Client: What is the target?

Consultant: It is an RNA 2',3'-cyclic phosphodiesterase from the Bacteroidota/Chlorobiota group, possibly a single domain. The site spans strands, loops and parts of helices.

Client: My binder is a nanobody, and both chains are numbered sequentially.

Target: MASVRTFIAFDTPEAIRQSIMAFQSELRKSGADVRWESPDKFHVTIKFLGNVDESRLPGLTRQIQSACENHRSFEIWYRGAGGFPDLKHPRVIWLGCENEDGTLARIKSSLDALLLPDGFEIEERPFRPHITLGRIRSPKGLHHLTPKLENLTFEPQMGTIREVLVVKSVLRPQGAAYTVLSSIQLQS

Starting binder: QVQLVESGGGLVQPGGSLRLSCAASGFTLSDFEVNWYRQVPGQGLEWVTSIGVYGTARYADSVKGRFTVSRDNPKSTVSLQMNSLKPEDTGVYYCMAESLEDSLYYHWGQGTQVTVSS

Consultant: Every structure and binding effect here is computed, not measured. We compare each trial with the best design so far.

Client: Does Leu104Glu, in CDR3, weaken or strengthen binding?

Consultant: It strengthens predicted binding greatly. Leucine rests against the target's Arg135 and Ala176. Glutamate keeps those contacts, forms salt bridges with Arg35, Lys41 and Arg135, and hydrogen-bonds to Tyr178 and the Ala176 backbone. This positive cluster apparently outweighs repulsion from the target's Glu37. The mutation carries forward.

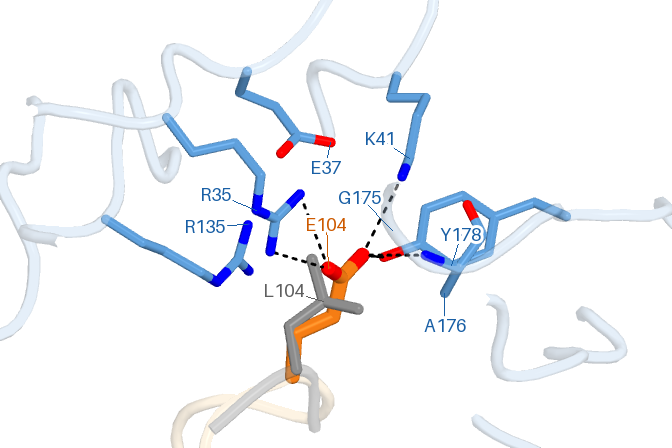
Leu104Glu near target Arg35, Lys41 and Arg135, with the old side chain gray, the new one orange and target residues blue. Throughout, dashed lines are the polar contacts of just the one model drawn; only those that persist from model to model count as bonds in the text.

Client: Does Tyr59Trp + Glu98Pro do anything to binding at all?

Consultant: Yes, it weakens predicted binding sharply. Either residue at CDR2 position 59 only grazes the target's Asp53. In CDR3, proline loses glutamate's salt bridge to target Arg5 and its contact with Phe48, and binder Ser103 loses its backbone bond to Arg5. That makes proline the likelier cause.

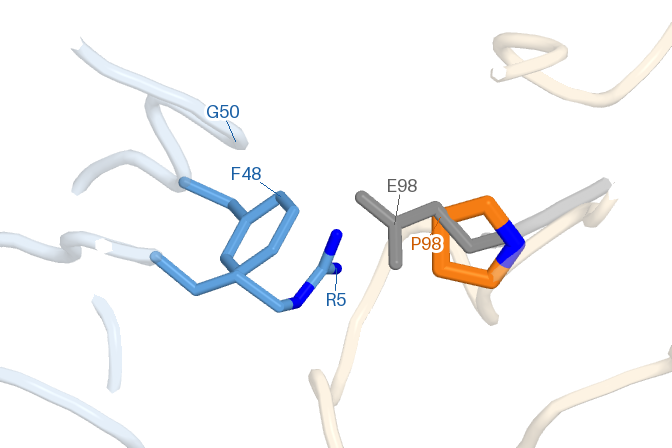
Glu98Pro near target Arg5 and Phe48.

Client: Does Met96Tyr + Glu104Trp, both in CDR3, reduce affinity?

Consultant: Yes, predicted affinity falls steeply. Met96 only brushes target Leu171, while tryptophan removes the charge that pairs with the positive cluster. No reliable pose emerges, so the new contacts are unknown.

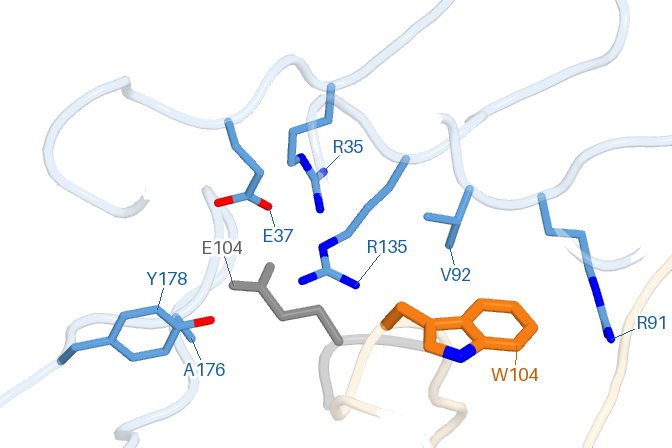
Glu104Trp near target Arg35 and Arg135.

Client: True or false: Asn35Asp + Glu104Asn would cost the binder some binding.

Consultant: True, much of the predicted binding is lost. The binder docks differently, and CDR1 position 35 loses its hydrogen bond to target Asn51. Uncharged Asn104 leaves the cluster for the target's Phe84, Arg125 and Pro126. Either mutation could drive the shift.

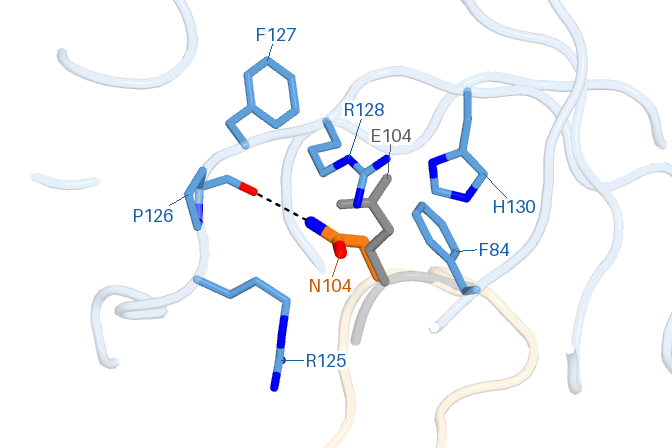
Glu104Asn near target Phe84, Arg125 and Pro126, with the old binder laid onto the new pose.

Client: Would Glu98Thr + Glu104Leu hurt how the binder sticks?

Consultant: Yes, it is predicted to hurt badly. Thr98 still touches target Phe48, but holds Arg5 by a hydrogen bond instead of a salt bridge. Leu104 lies against the target's Arg135, Ala176 and Tyr178 without pairing charges, undoing the first trial's mutation.

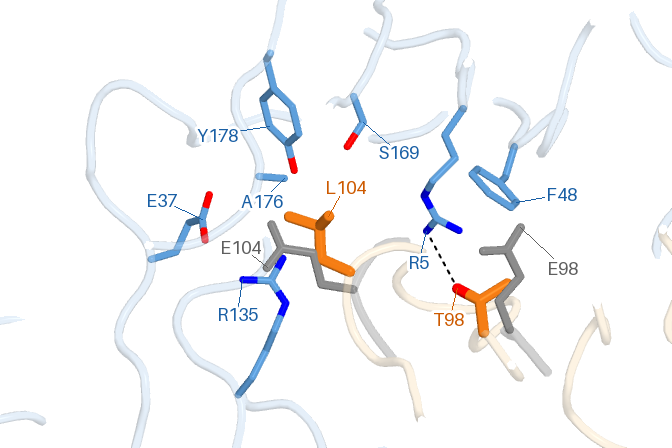
Glu98Thr + Glu104Leu near target Arg5, Phe48 and Arg135.

Client: What consequence does Tyr59Ser + Tyr105Lys have?

Consultant: Predicted binding becomes far weaker, with no dependable pose. Tyr59 contributes little contact, but CDR3's Tyr105 lies against target Arg91. Lysine could repel that arginine, though this trial cannot separate the mutations.

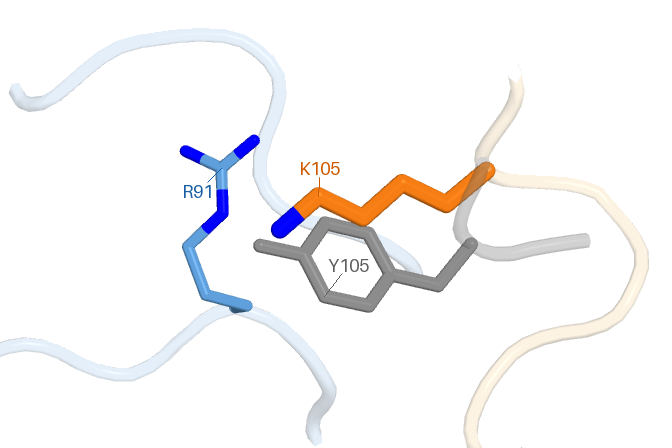
Tyr105Lys near target Arg91.

Client: Does Gly52Tyr + Val53Thr, in CDR2, weaken or strengthen binding?

Consultant: It weakens predicted binding greatly. Where glycine makes little contact, tyrosine reaches the target's Phe120, Glu121 and Leu49 backbone. Thr53 still hydrogen-bonds to Glu121, but binder Tyr54 loses its hydrogen bonds to target Glu123 and Glu124. Added bulk may displace the loop.

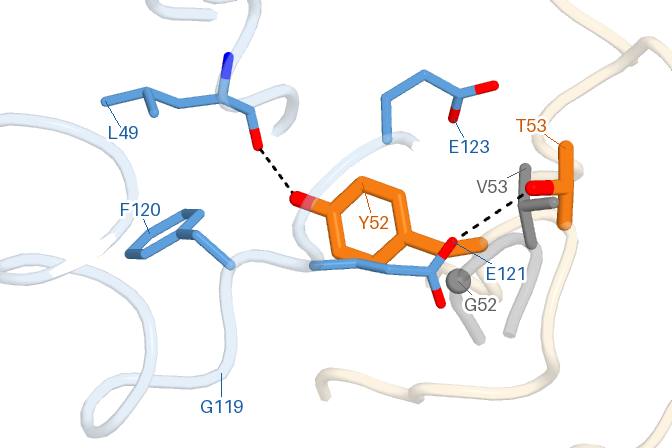
Gly52Tyr + Val53Thr near target Leu49, Phe120 and Glu121.

Client: Does Gly52Arg + Tyr105Gln do anything to binding?

Consultant: Yes, it makes predicted binding much weaker. Arg52 reaches the same residues as tyrosine, and Gln105 adds a hydrogen bond to target Arg91. However, binder Tyr54 again loses its bond to Glu123, and binder Arg58 leaves target Gly119. Crowding at 52 fits both trials, though neither isolates it.

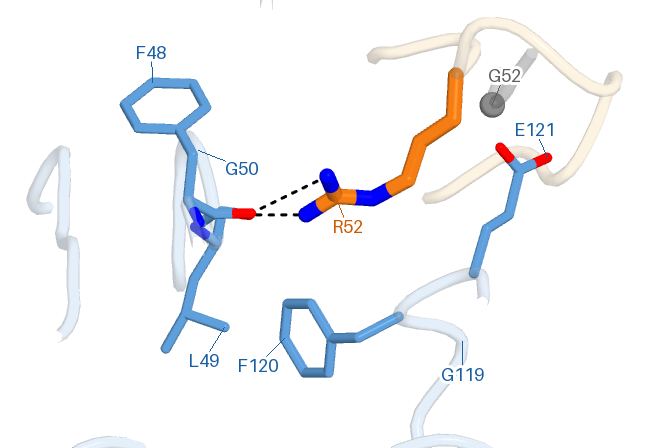
Gly52Arg near target Leu49, Phe120 and Glu121.

Client: Does Asn35Tyr + Tyr105His reduce affinity?

Consultant: Yes, the modelled drop is large. The pose changes: position 35 loses its bond to target Asn51, and position 105 moves from Arg91 to Phe48 and Glu123. Both replacements of binder Asn35 accompany a new pose, hinting that it helps orient the binder.

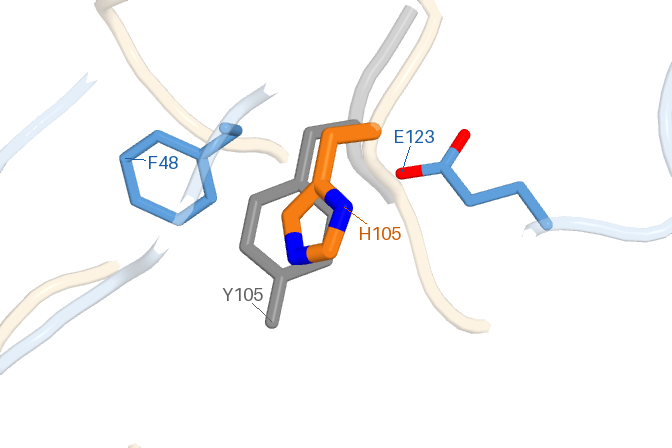
Tyr105His near target Phe48 and Glu123, with the old binder laid onto the new pose.

Client: True or false: Glu98Asp + Leu100Pro, in CDR3, would cost some binding.

Consultant: False, it gains predicted binding. Asp98 keeps the target's Arg5 salt bridge and Phe48 contact. Pro100 settles against Phe48, which leucine only skims, and may stiffen the loop. Binder Ser103 trades its Phe48 contact for a hydrogen bond to target Tyr178. Both mutations join Glu104 in the best design so far.

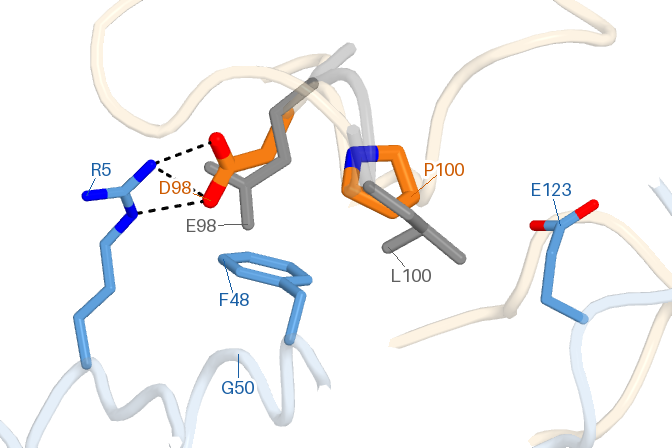
Glu98Asp + Leu100Pro near target Arg5 and Phe48.

Client: Would Val53Pro hurt how it sticks?

Consultant: Yes, it is predicted to hurt a lot. Valine's backbone hydrogen-bonds to target Glu121, and proline loses that bond. Proline has no backbone NH to donate and restricts the loop's shape, either of which could explain the loss.

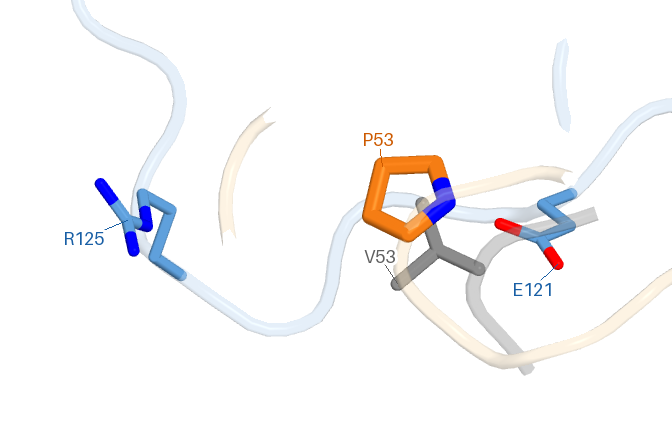
Val53Pro near target Glu121.

Client: What consequence does Glu33Asp, in CDR1, have?

Consultant: Essentially none; predicted binding is unchanged. Glutamate only skims target residues Phe48 to Asn51, while aspartate sits near the like-charged Glu121. Neither acid seems to find a useful partner, and Glu33 stays.

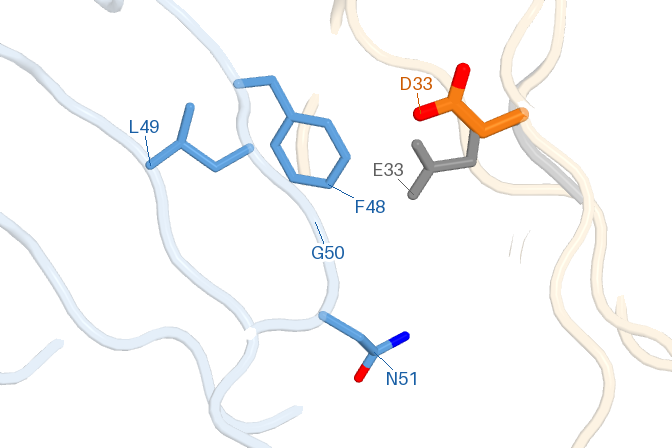
Glu33Asp near target Phe48 and Asn51.

Client: Does Thr56Trp + Tyr106Gln weaken or strengthen binding?

Consultant: It weakens predicted binding considerably. In CDR2, tryptophan reaches target Leu116 but loses threonine's side-chain hydrogen bond to Glu121. In CDR3, glutamine still contacts target Leu171, without an aromatic ring. Binder Asp31 also loses its salt bridge to target Arg125. Either mutation may be responsible.

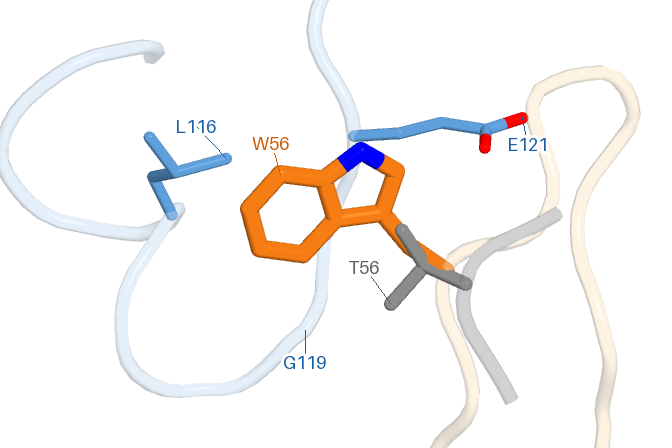
Thr56Trp near target Leu116, Gly119 and Glu121.

Client: Does Tyr54His + Glu104Gln do anything to binding?

Consultant: Yes, predicted binding drops sharply. The binder adopts another pose, with His54 away from the target's Glu121 to Glu124 loop and Gln104 against Phe84, Arg128 and His130. Glutamine has glutamate's shape without its charge, so charge may matter, but Tyr54's contacts vanish too.

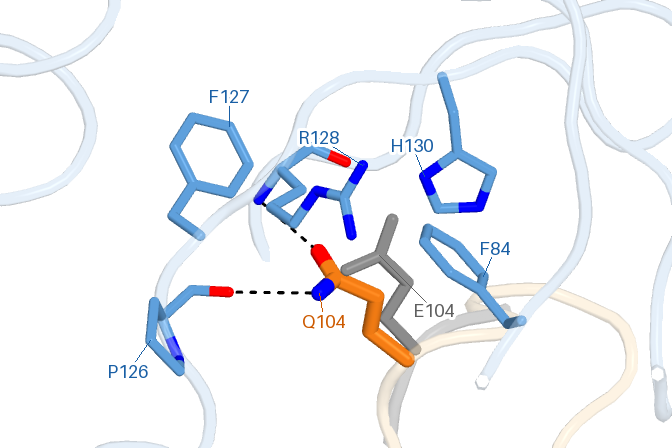
Glu104Gln near target Phe84, Arg128 and His130, with the old binder laid onto the new pose.

Client: Does Asp31Ser + Tyr54Asn reduce affinity?

Consultant: Yes, it greatly reduces predicted affinity. Ser31, in CDR1, loses the salt bridge to target Arg125. Asn54 keeps the backbone bond to target Glu121 and adds one to Ile122, but loses tyrosine's hydrogen bonds to Glu123 and Glu124. Both losses could contribute.

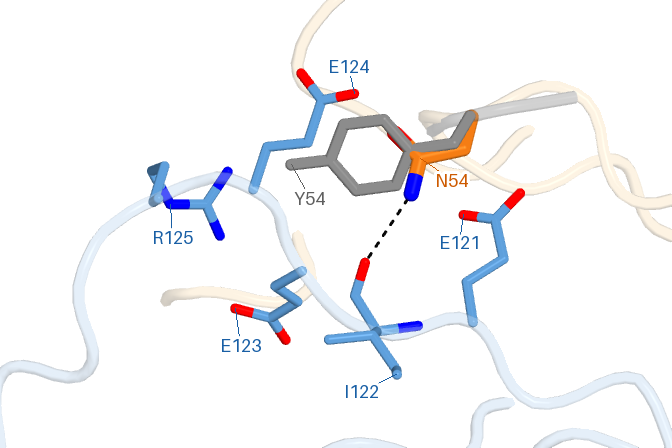
Tyr54Asn near target residues Glu121 to Glu124.

Client: True or false: Glu33Ile + Asp102Glu would cost some binding.

Consultant: False, predicted binding improves. Isoleucine nestles against target Phe48, a natural partner for a nonpolar side chain. In CDR3, Glu102 keeps aspartate's salt bridge to target Arg91 but loses the one to Arg135, while binder Ser103 switches its backbone bond from Arg5 to Arg135. Neither mutation can be credited alone, and both carry forward.

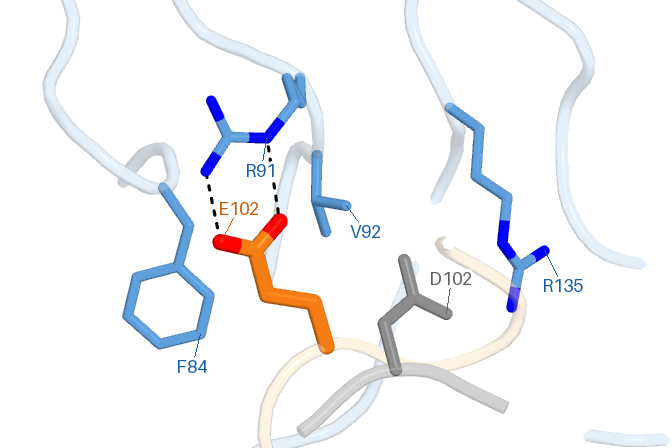
Asp102Glu near target Arg91 and Arg135.

Client: Would Asp98Glu hurt how it sticks?

Consultant: No, the prediction shows no real effect. Either acid pairs with target Arg5 and touches Phe48, so Asp98 stays. This suggests Pro100 supplies the earlier pair's gain, although the surrounding sequence now differs.

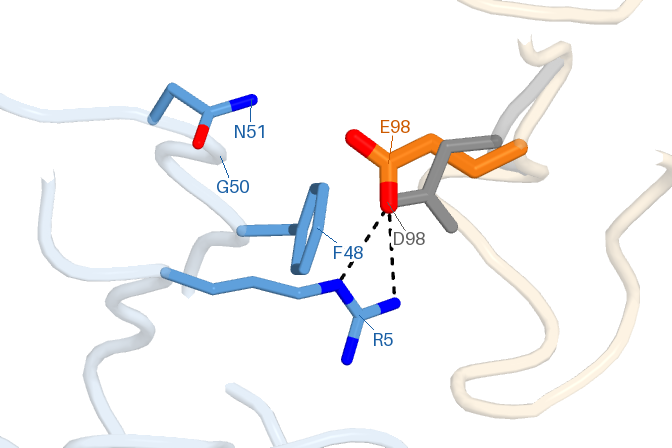
Asp98Glu near target Arg5 and Phe48.

Client: What consequence does Tyr106Ala have?

Consultant: Predicted binding becomes much weaker. Tyrosine lies against target Leu171, which alanine scarcely reaches. The binder's Asp31 and Glu46 also lose their links to target Arg125 and Met1, so the ring may help seat the whole binder.

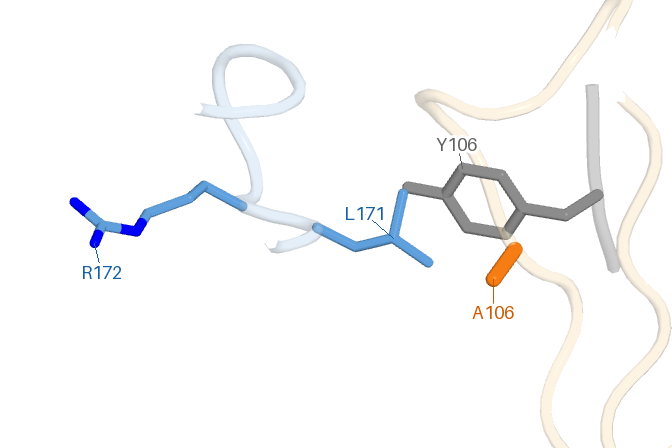
Tyr106Ala near target Leu171 and Arg172.

Client: Which design is best overall?

Consultant: The one carrying Glu33Ile + Glu98Asp + Leu100Pro + Asp102Glu + Leu104Glu. Its predicted binding is far better than the starting binder's, with a confidently modelled interface.

Final binder: QVQLVESGGGLVQPGGSLRLSCAASGFTLSDFIVNWYRQVPGQGLEWVTSIGVYGTARYADSVKGRFTVSRDNPKSTVSLQMNSLKPEDTGVYYCMADSPEESEYYHWGQGTQVTVSS

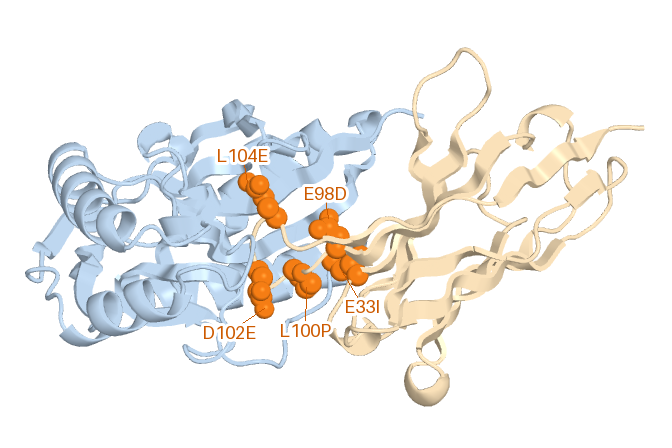
The final complex, target pale blue and binder pale orange, with side chains that differ from the start as orange spheres.

Client: So what does this target want from a binder?

Consultant: The predictions favor acids in CDR3 facing the target's positive residues. The clearest is Glu104, against Arg35, Lys41 and Arg135. Either acid suits position 98 opposite Arg5, and Glu102 pairs with Arg91. They also favor nonpolar contact: Tyr106 on target Leu171 and, from paired mutations, Ile33 and Pro100 on target Phe48.

In CDR2, they favor backbone hydrogen bonds to target Glu121, so avoid proline at 53. With less certainty, because these positions only change in pairs, keep the binder's Asp31, Asn35, Tyr54, Thr56 and Tyr105, and avoid bulk at Gly52. Above all, avoid removing the charge at 104 or shrinking Tyr106 to alanine.